Interviewer: The target is Gp64 from Naesvirus, with this sequence: MPQPTNTELAARYKKLPVDQFTITELTDALGVEVSAALLGTSKRAVYTVRNTNVLGIERHKLLIDAVRSKETECRERLLFMLQRRERREASRAAKAARADDKQ

The starting nanobody, numbered sequentially along its chain, is: QVQLQESGGGLVQAGGSLRLSCAASGSIDSFFFIGWYRQAPGKQRELLASINGKDKKYYADSVKDRFTISRDNAKNTVYLQINSLKPEDTAVYYCNSIMATDDLEFGVYWGQGTQVTVSS

Predicted complex (target, then binder):
């Protein structure tokens, strides 16, 4: 599948139901510090569940309900984080290409 | 800027009840999460109950049948009714809030805590 453009990402995350967000998307929408507070845990534990994509059903629902309670703001934050990640990847690729060309 | 103040703690006999209050200096209509936590000495802080901006409530299994969270928007206050208290409920009880800030960020704000002591 082709990689989505920024416009396609914005359209997707305007429409995708919150209950279909991954743990990474939920915690990007809320922020790691906020997610840790919501779950009553540490930031380290939040990064662990992002990597494993495993969270108990009640805590998963807690994150979903939190995003739904401020859905517009959370969707906007999620899109910002995804676009920022894409810009960082493009910058790394450009830097790597220049490093291959240096004398 | 938001400040939170807990009140309603104290000494109570086992089986008794207390109503804890968390009063906010700003409107709680901008909060998207208000939670009650407790921390006993030497233990980690644990989430007990929460209410979000859509009035969705959460309760930890350990307190689900004994604790009730509610809010009064006119008073900018969230309450935790704690019933059938046991000595194991002895702890400092904290509220927190999470609210949007101006820059696509969410702020986490904590109160100073109120002591609950349950004697046997």
């Amino acid at each position: 599948m082709p990689q989505p453009t920024n416009t396609e990402l914005a359209a997707r995350y305007k429409k995708l139901p919150v209950d279909q967000f991954t743990i990474t998307e939920l915690t990007d929408a809320l922020g790691v510090e906020v997610s840790a507070a919501l779950l009553g845990t540490s930031k380290r534990a939040v990064y662990t569940v992002r990597n494993t994509n495993v969270l108990g059903i009640e805590r998963h629902k807690l994150l979903i309900d939190a995003v739904r309670s401020k859905e517009t703001e959370c969707r906007e934050r999620l899109l910002f984080m995804l676009q920022r990640r894409e810009r960082r990847e493009a910058s790394r690729a450009a830097k790597a290409a220049r490093a291959d060309d240096k004398q | 800027q938001v400040q939170l103040q807990e009140s309603g703690g104290g000494l109570v006999q086992a089986g008794g009840s207390l109503r804890l209050s968390c009063a906010a200096s700003g409107s709680i209509d901008s909060f998207f999460f208000i939670g009650w936590y407790r921390q006993a000495p030497g233990k980690q802080r644990e989430l007990l109950a929460s209410i979000n901006g859509k009035d969705k409530k959460y309760y930890a299994d350990s307190v689900k049948d004994r604790f009730t969270i509610s809010r009064d928007n006119a008073k900018n206050t969230v309450y935790l009714q704690i019933n059938s208290l046991k000595p194991e409920d002895t702890a400092v009880y904290y509220c927190n809030s999470i609210m949007a800030t101006d820059d696509l960020e969410f702020g986490v704000y904590w109160g100073q805590g109120t002591q609950v002591t349950v004697s046997s």

Designer: All the structures and outcomes here come from computational predictions of the interface, and none is measured.

Interviewer: What happens with N52→L + L104→G + E105→N?

Designer: This variant is predicted to improve binding. In CDR2, N52 hydrogen bonds to the backbone of target D65 and lies against S69, whereas leucine packs on D65 and A66. In CDR3, glycine gives up L104's contacts with target E76 and F80 and only grazes R77, while N105 replaces a salt bridge to R77 with a hydrogen bond. Binder F106 also gains contact with target K70. No single mutation can take the credit, and all three carry forward.

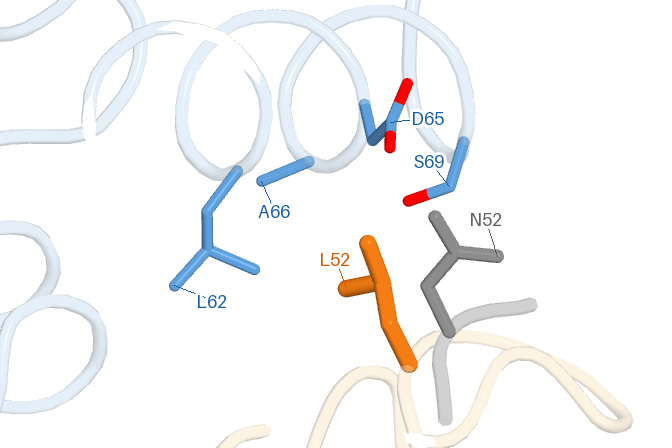
N52→L near target L62, D65, A66 and S69, with the old side chain gray, the new one orange and target residues blue. In every panel, a dashed line is a polar contact in that particular model; a bond that most other predictions lack is treated as absent in the text.

Interviewer: What does F32→L do in CDR1?

Designer: It is predicted to impair binding. Phenylalanine rests against target L30, A66 and K70, and leucine keeps A66 and K70 but loses L30. In this setting, the smaller side chain may cover the patch less well. F32 stays.

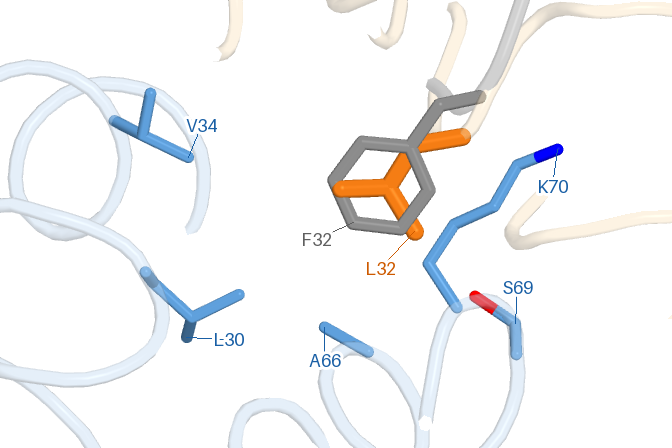
F32→L beside target L30, V34, A66, S69 and K70.

Interviewer: And K54→D, reversing a charge in CDR2?

Designer: The prediction is impaired binding. K54 has no stable contact in the best design so far. Aspartate touches target S69, but binder F106 loses its contact with target K70. That distant loss might matter, though the contacts give no clear cause. We keep K54.

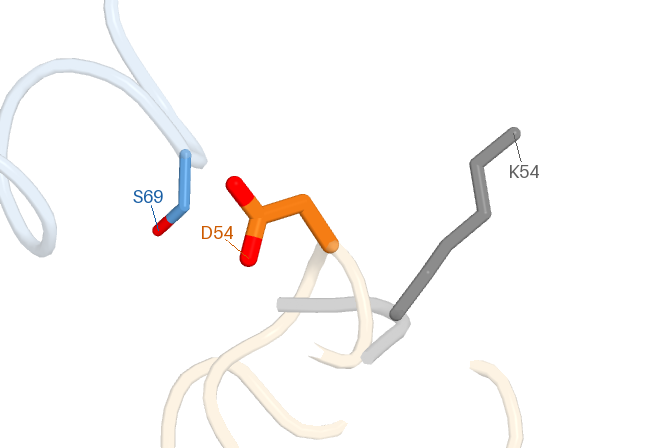
K54→D near target S69, with the old binder laid onto the new pose.

Interviewer: How does I98→E fare?

Designer: It is predicted to impair binding severely. I98, in CDR3, sits against V34 and L38 on a target helix, and the glutamate variant has no reliable placement on the target. A charge probably suits these hydrocarbon side chains poorly, since it would shed water without gaining a polar partner. Isoleucine remains.

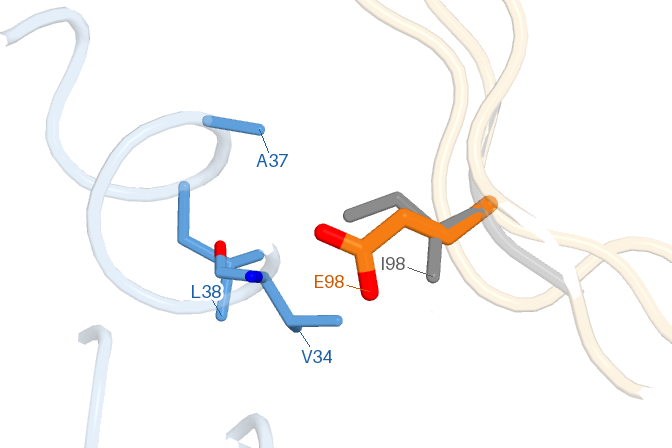
I98→E near target V34, A37 and L38, with the variant laid onto the earlier design's pose.

Interviewer: What about L52→S + T101→D + D103→S?

Designer: Together they are predicted to impair binding greatly, and the modelled complex becomes uncertain. Serine removes the leucine that lies against target D65 and A66, while CDR3 residues T101 and D103 have no consistent contacts to lose. The missing leucine is a plausible cause, but moving a negative charge could also disturb the loop. None is kept.

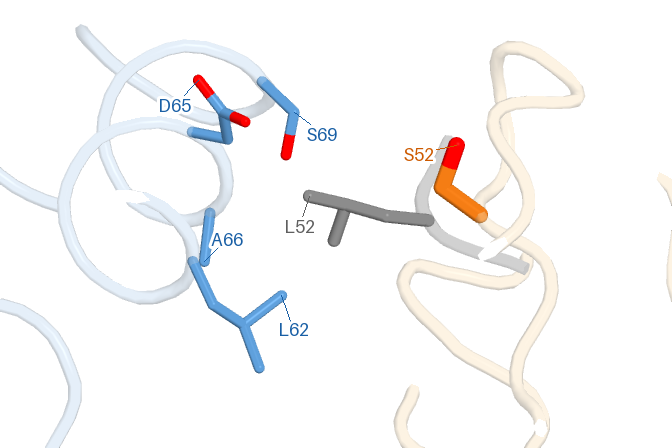
L52→S near target L62, D65, A66 and S69, with the variant laid onto the earlier design's pose.

Interviewer: What is the effect of F106→R in CDR3?

Designer: Binding is predicted to be heavily impaired. The phenylalanine nestles among target L30, V34, K70 and C74, and with arginine no dependable binding arrangement emerges. I infer that this mostly nonpolar site suits a flat hydrophobic ring much better than a charged group, especially one with the same sign as K70. F106 stays.

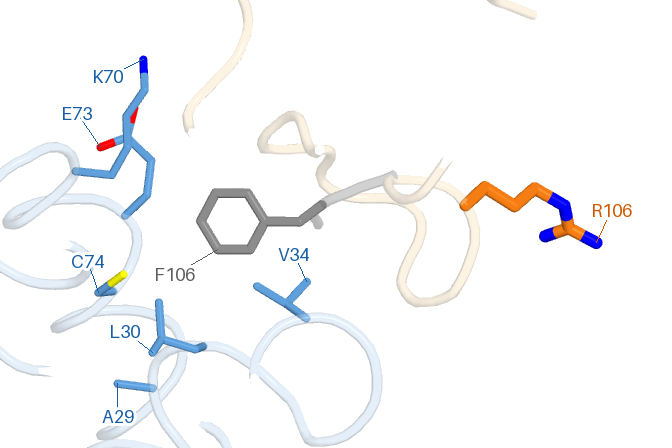
F106→R near target A29, L30, V34, K70, E73 and C74, with the variant laid onto the earlier design's pose.

Interviewer: Further along CDR3, what does V108→A do?

Designer: That mutation is predicted to impair binding. Valine packs against target E33 and V34, whereas alanine only brushes V34 and A37. Removing valine's branches probably leaves too little side chain to fill the space, so valine is retained.

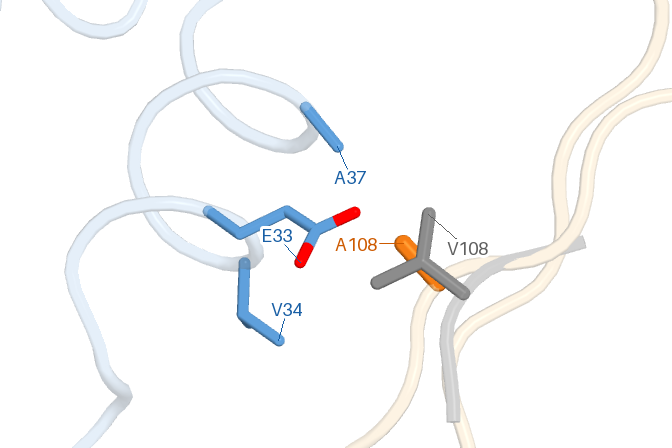
V108→A beside target E33, V34 and A37.

Interviewer: And V108→K at the same position?

Designer: Lysine is predicted to impair binding sharply. Valine's contacts with target E33 and V34 give way to a complex too uncertain to interpret. One might expect lysine to pair with E33, but nothing here supports that. Taken with alanine, this suggests a need for compact hydrophobic bulk beside V34. V108 remains.

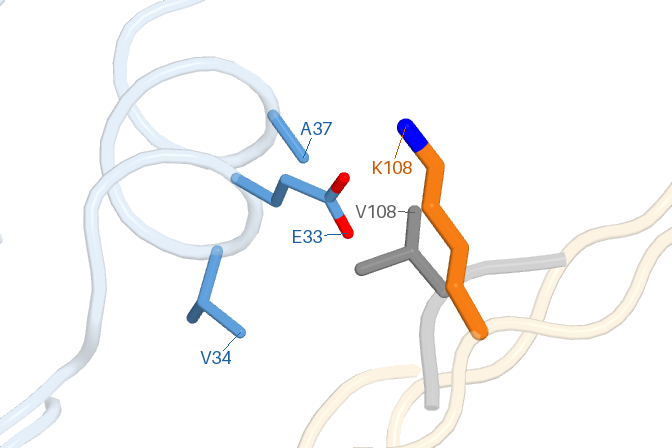
V108→K beside target E33, V34 and A37.

Interviewer: What comes of A100→T, also in CDR3?

Designer: It is predicted to improve binding. Alanine makes no lasting contact, while the larger threonine just reaches K70, in a target loop. That light touch may help, or the branched side chain may steady CDR3, but the contacts explain little. T100 joins the best design so far.

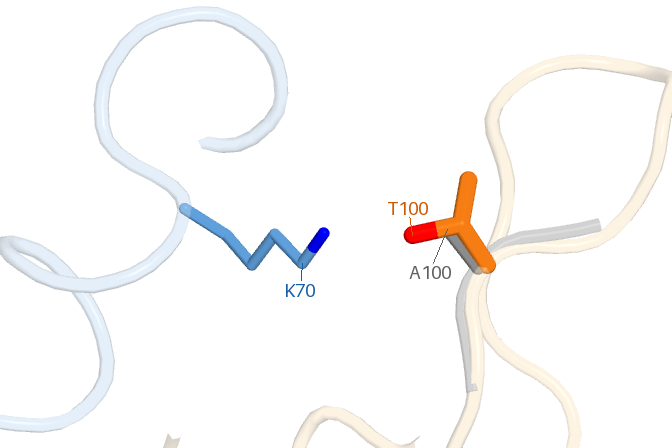
A100→T beside target K70.

Interviewer: How does F33→S turn out in CDR1?

Designer: The variant is predicted to impair binding. Phenylalanine leans on target L38, which serine hardly reaches. Elsewhere, binder L52 gains target L62 and binder V108 gains target A37, but F106 loses target K70. In this background the new contacts apparently fail to offset the losses, and F33 is kept.

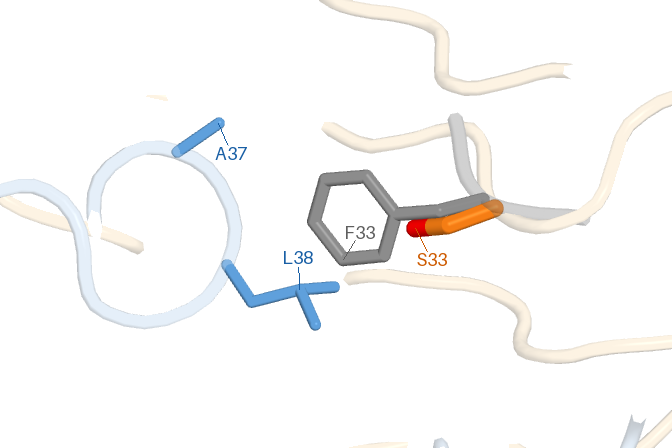
F33→S beside target A37 and L38.

Interviewer: What does F32→L do now that T100 is present?

Designer: Again, it is predicted to impair binding. This time both phenylalanine and leucine contact target A66 and K70, so the earlier loss of L30 cannot be the whole explanation. A subtler difference in fit is possible, but the contacts do not show it. We keep F32.

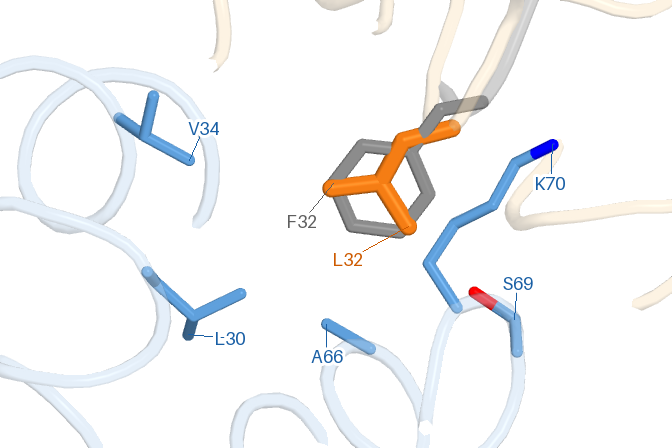
F32→L beside target L30, V34, A66, S69 and K70.

Interviewer: And its neighbor, with F31→I?

Designer: Predicted binding is essentially unchanged. Neither side chain makes a regular contact with the target, which probably explains why this CDR1 position tolerates the swap. The best design so far keeps F31.

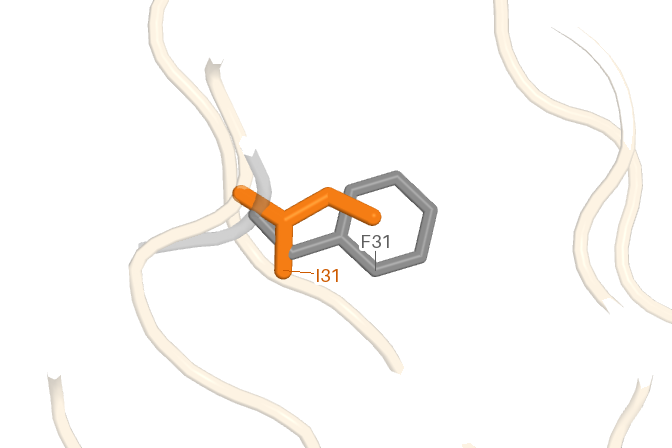
F31→I, with no target residue close enough to be drawn.

Interviewer: What happens with F32→L + F33→Y + F106→L?

Designer: The combination is predicted to impair binding drastically, leaving no trustworthy model of the complex. It alters the ring against target A66 and K70, the ring against L38, and the ring among L30, V34, K70 and C74. Shrinking two while adding a hydroxyl to the other may disrupt too much packing at once, though their effects cannot be separated. All three are dropped.

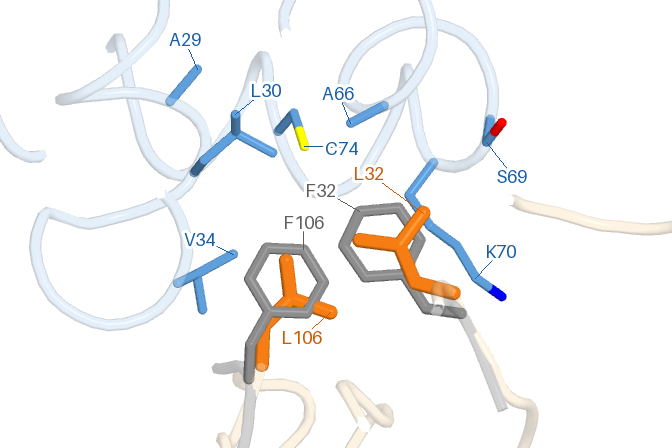
F106→L and F32→L near target A29, L30, V34, A66, S69, K70 and C74.

Interviewer: How does K54→D fare alongside T100?

Designer: It is still predicted to impair binding. Aspartate again touches target S69, where lysine has no settled contact, and binder F106 again loses target K70. Binder K56 also moves away from the like charge of target K61, but any relief seems insufficient here. K54 stays.

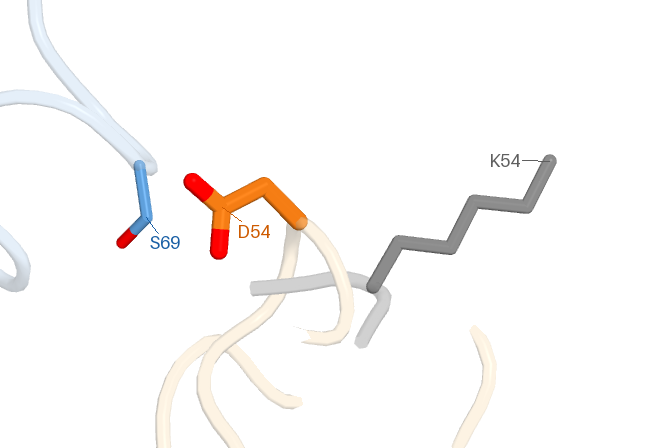
K54→D near target S69, with the old binder laid onto the new pose.

Interviewer: What about F32→Y + Y58→L + F106→E?

Designer: These are predicted to impair binding by a wide margin. Y32 keeps target A66 and K70 and adds a hydrogen bond to the A66 backbone. L58 keeps target L62 but lacks a hydrogen bond that tyrosine can make to D65. E106 trades the ring's hydrophobic packing for a salt bridge with target K70, close to the like charge of E73, and binder N105 loses its bond to target R77. Given the arginine result, I suspect the charge at 106, although this variant does not isolate it. Nothing carries forward.

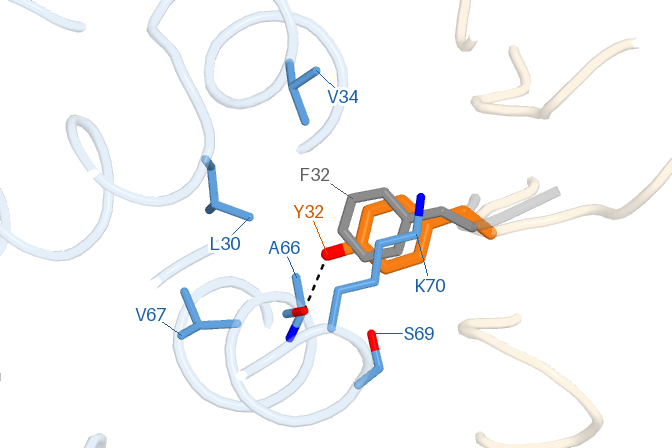
F32→Y beside target L30, V34, A66, V67, S69 and K70.

Interviewer: Back in CDR2, what does L52→F do?

Designer: Impaired binding is the prediction. Leucine contacts target D65 and A66, and phenylalanine extends to L38 and L62 as well. Touching more residues need not mean fitting better, and the rigid ring may crowd this space between helices. Leucine is retained.

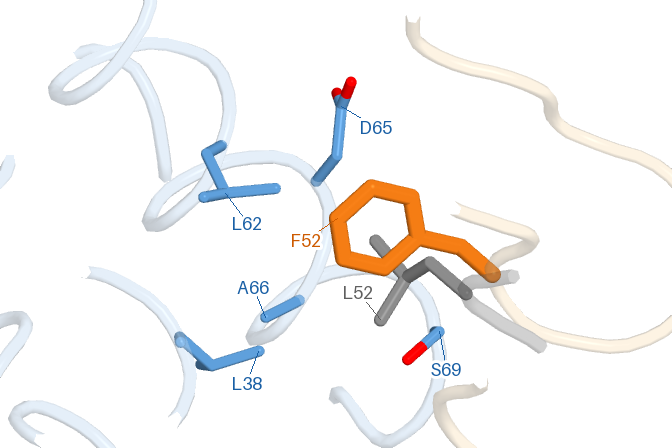
L52→F beside target L38, L62, D65, A66 and S69.

Interviewer: And F32→L + F33→S + K54→D together?

Designer: This variant is predicted to improve binding, although each mutation alone is predicted to impair it. L32 keeps target A66 and K70, S33 scarcely touches L38, and D54 skims S69. Binder L52 shifts from target A66 to L62, binder K56 moves away from target K61, and binder V108 loses target E33. Perhaps shrinking both adjacent rings lets the loops settle differently, but the contacts do not establish why the combination helps. All three enter the best design so far.

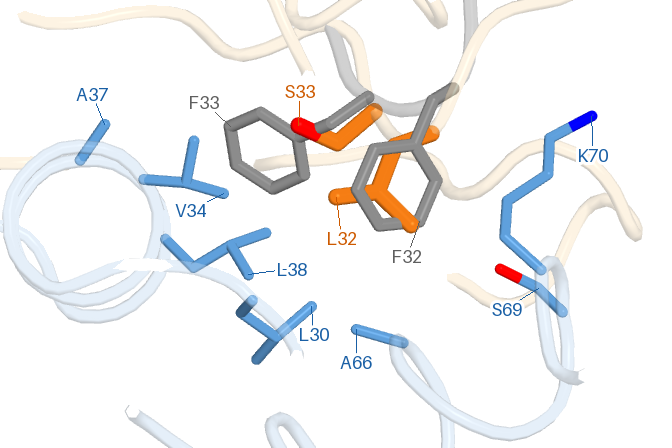
F32→L and F33→S near target L30, V34, A37, L38, A66, S69 and K70.

Interviewer: What does Y58→F do?

Designer: Removing this hydroxyl is predicted to improve binding. Tyrosine lies against target L62, and phenylalanine packs on both L62 and target E58. In the framework, binder Y37 gains contact with target L38. The less polar ring may sit more snugly on the helix, enough to outweigh F106 losing target L30 and binder K56 and D61 approaching the like charges of target K61 and E58, respectively. F58 is kept.

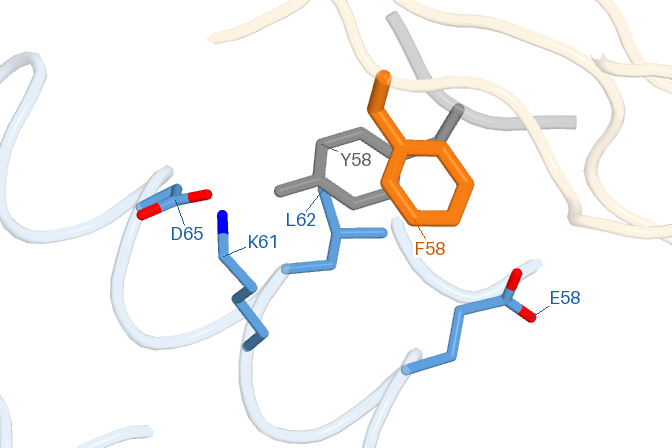
Y58→F beside target E58, K61, L62 and D65.

Interviewer: Which design is best overall?

Designer: That last variant, which carries F32→L + F33→S + N52→L + K54→D + Y58→F + A100→T + L104→G + E105→N. It is predicted to improve binding greatly over the start, and its interface is modelled with confidence.

Its sequence is: QVQLQESGGGLVQAGGSLRLSCAASGSIDSFLSIGWYRQAPGKQRELLASILGDDKKFYADSVKDRFTISRDNAKNTVYLQINSLKPEDTAVYYCNSIMTTDDGNFGVYWGQGTQVTVSS

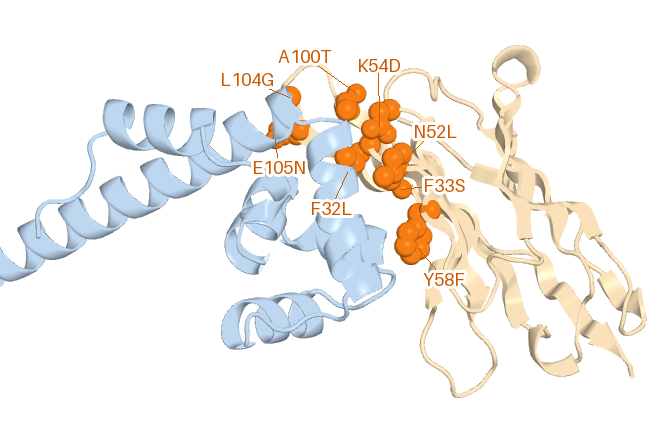
The whole final complex, with the target pale blue, the binder pale orange and side chains that differ from the start as orange spheres.

Interviewer: So what does this target want from a binder?

Designer: The predictions favor well-fitted hydrophobic side chains against its helices. In CDR3, that means I98 on target V34, A37 and L38, V108 on V34 and A37, and the F106 ring among V34, K70 and C74. In CDR2, they favor leucine over phenylalanine at 52, against target L62 and D65, and phenylalanine over tyrosine at 58, against E58 and L62. In CDR1, L32 covers target L30, A66 and K70, but it is favored only in the variant that also brings S33 and D54.

Polar residues complete the modelled interface. Binder T100 meets target K70, N105 hydrogen bonds to target R77, and K56 forms a salt bridge with target D65. From the framework, Y37 bonds to the backbone of target A37 and L38, and W110 rests on A37, though K56, Y37 and W110 are untested by mutation.

The predictions argue against charges at binder positions 98, 106 and 108, even with an opposite charge nearby, and against shrinking 108 or putting a ring at 52. They also favor judging positions 32, 33 and 54 as a set, since their single mutations do not foretell the combined effect.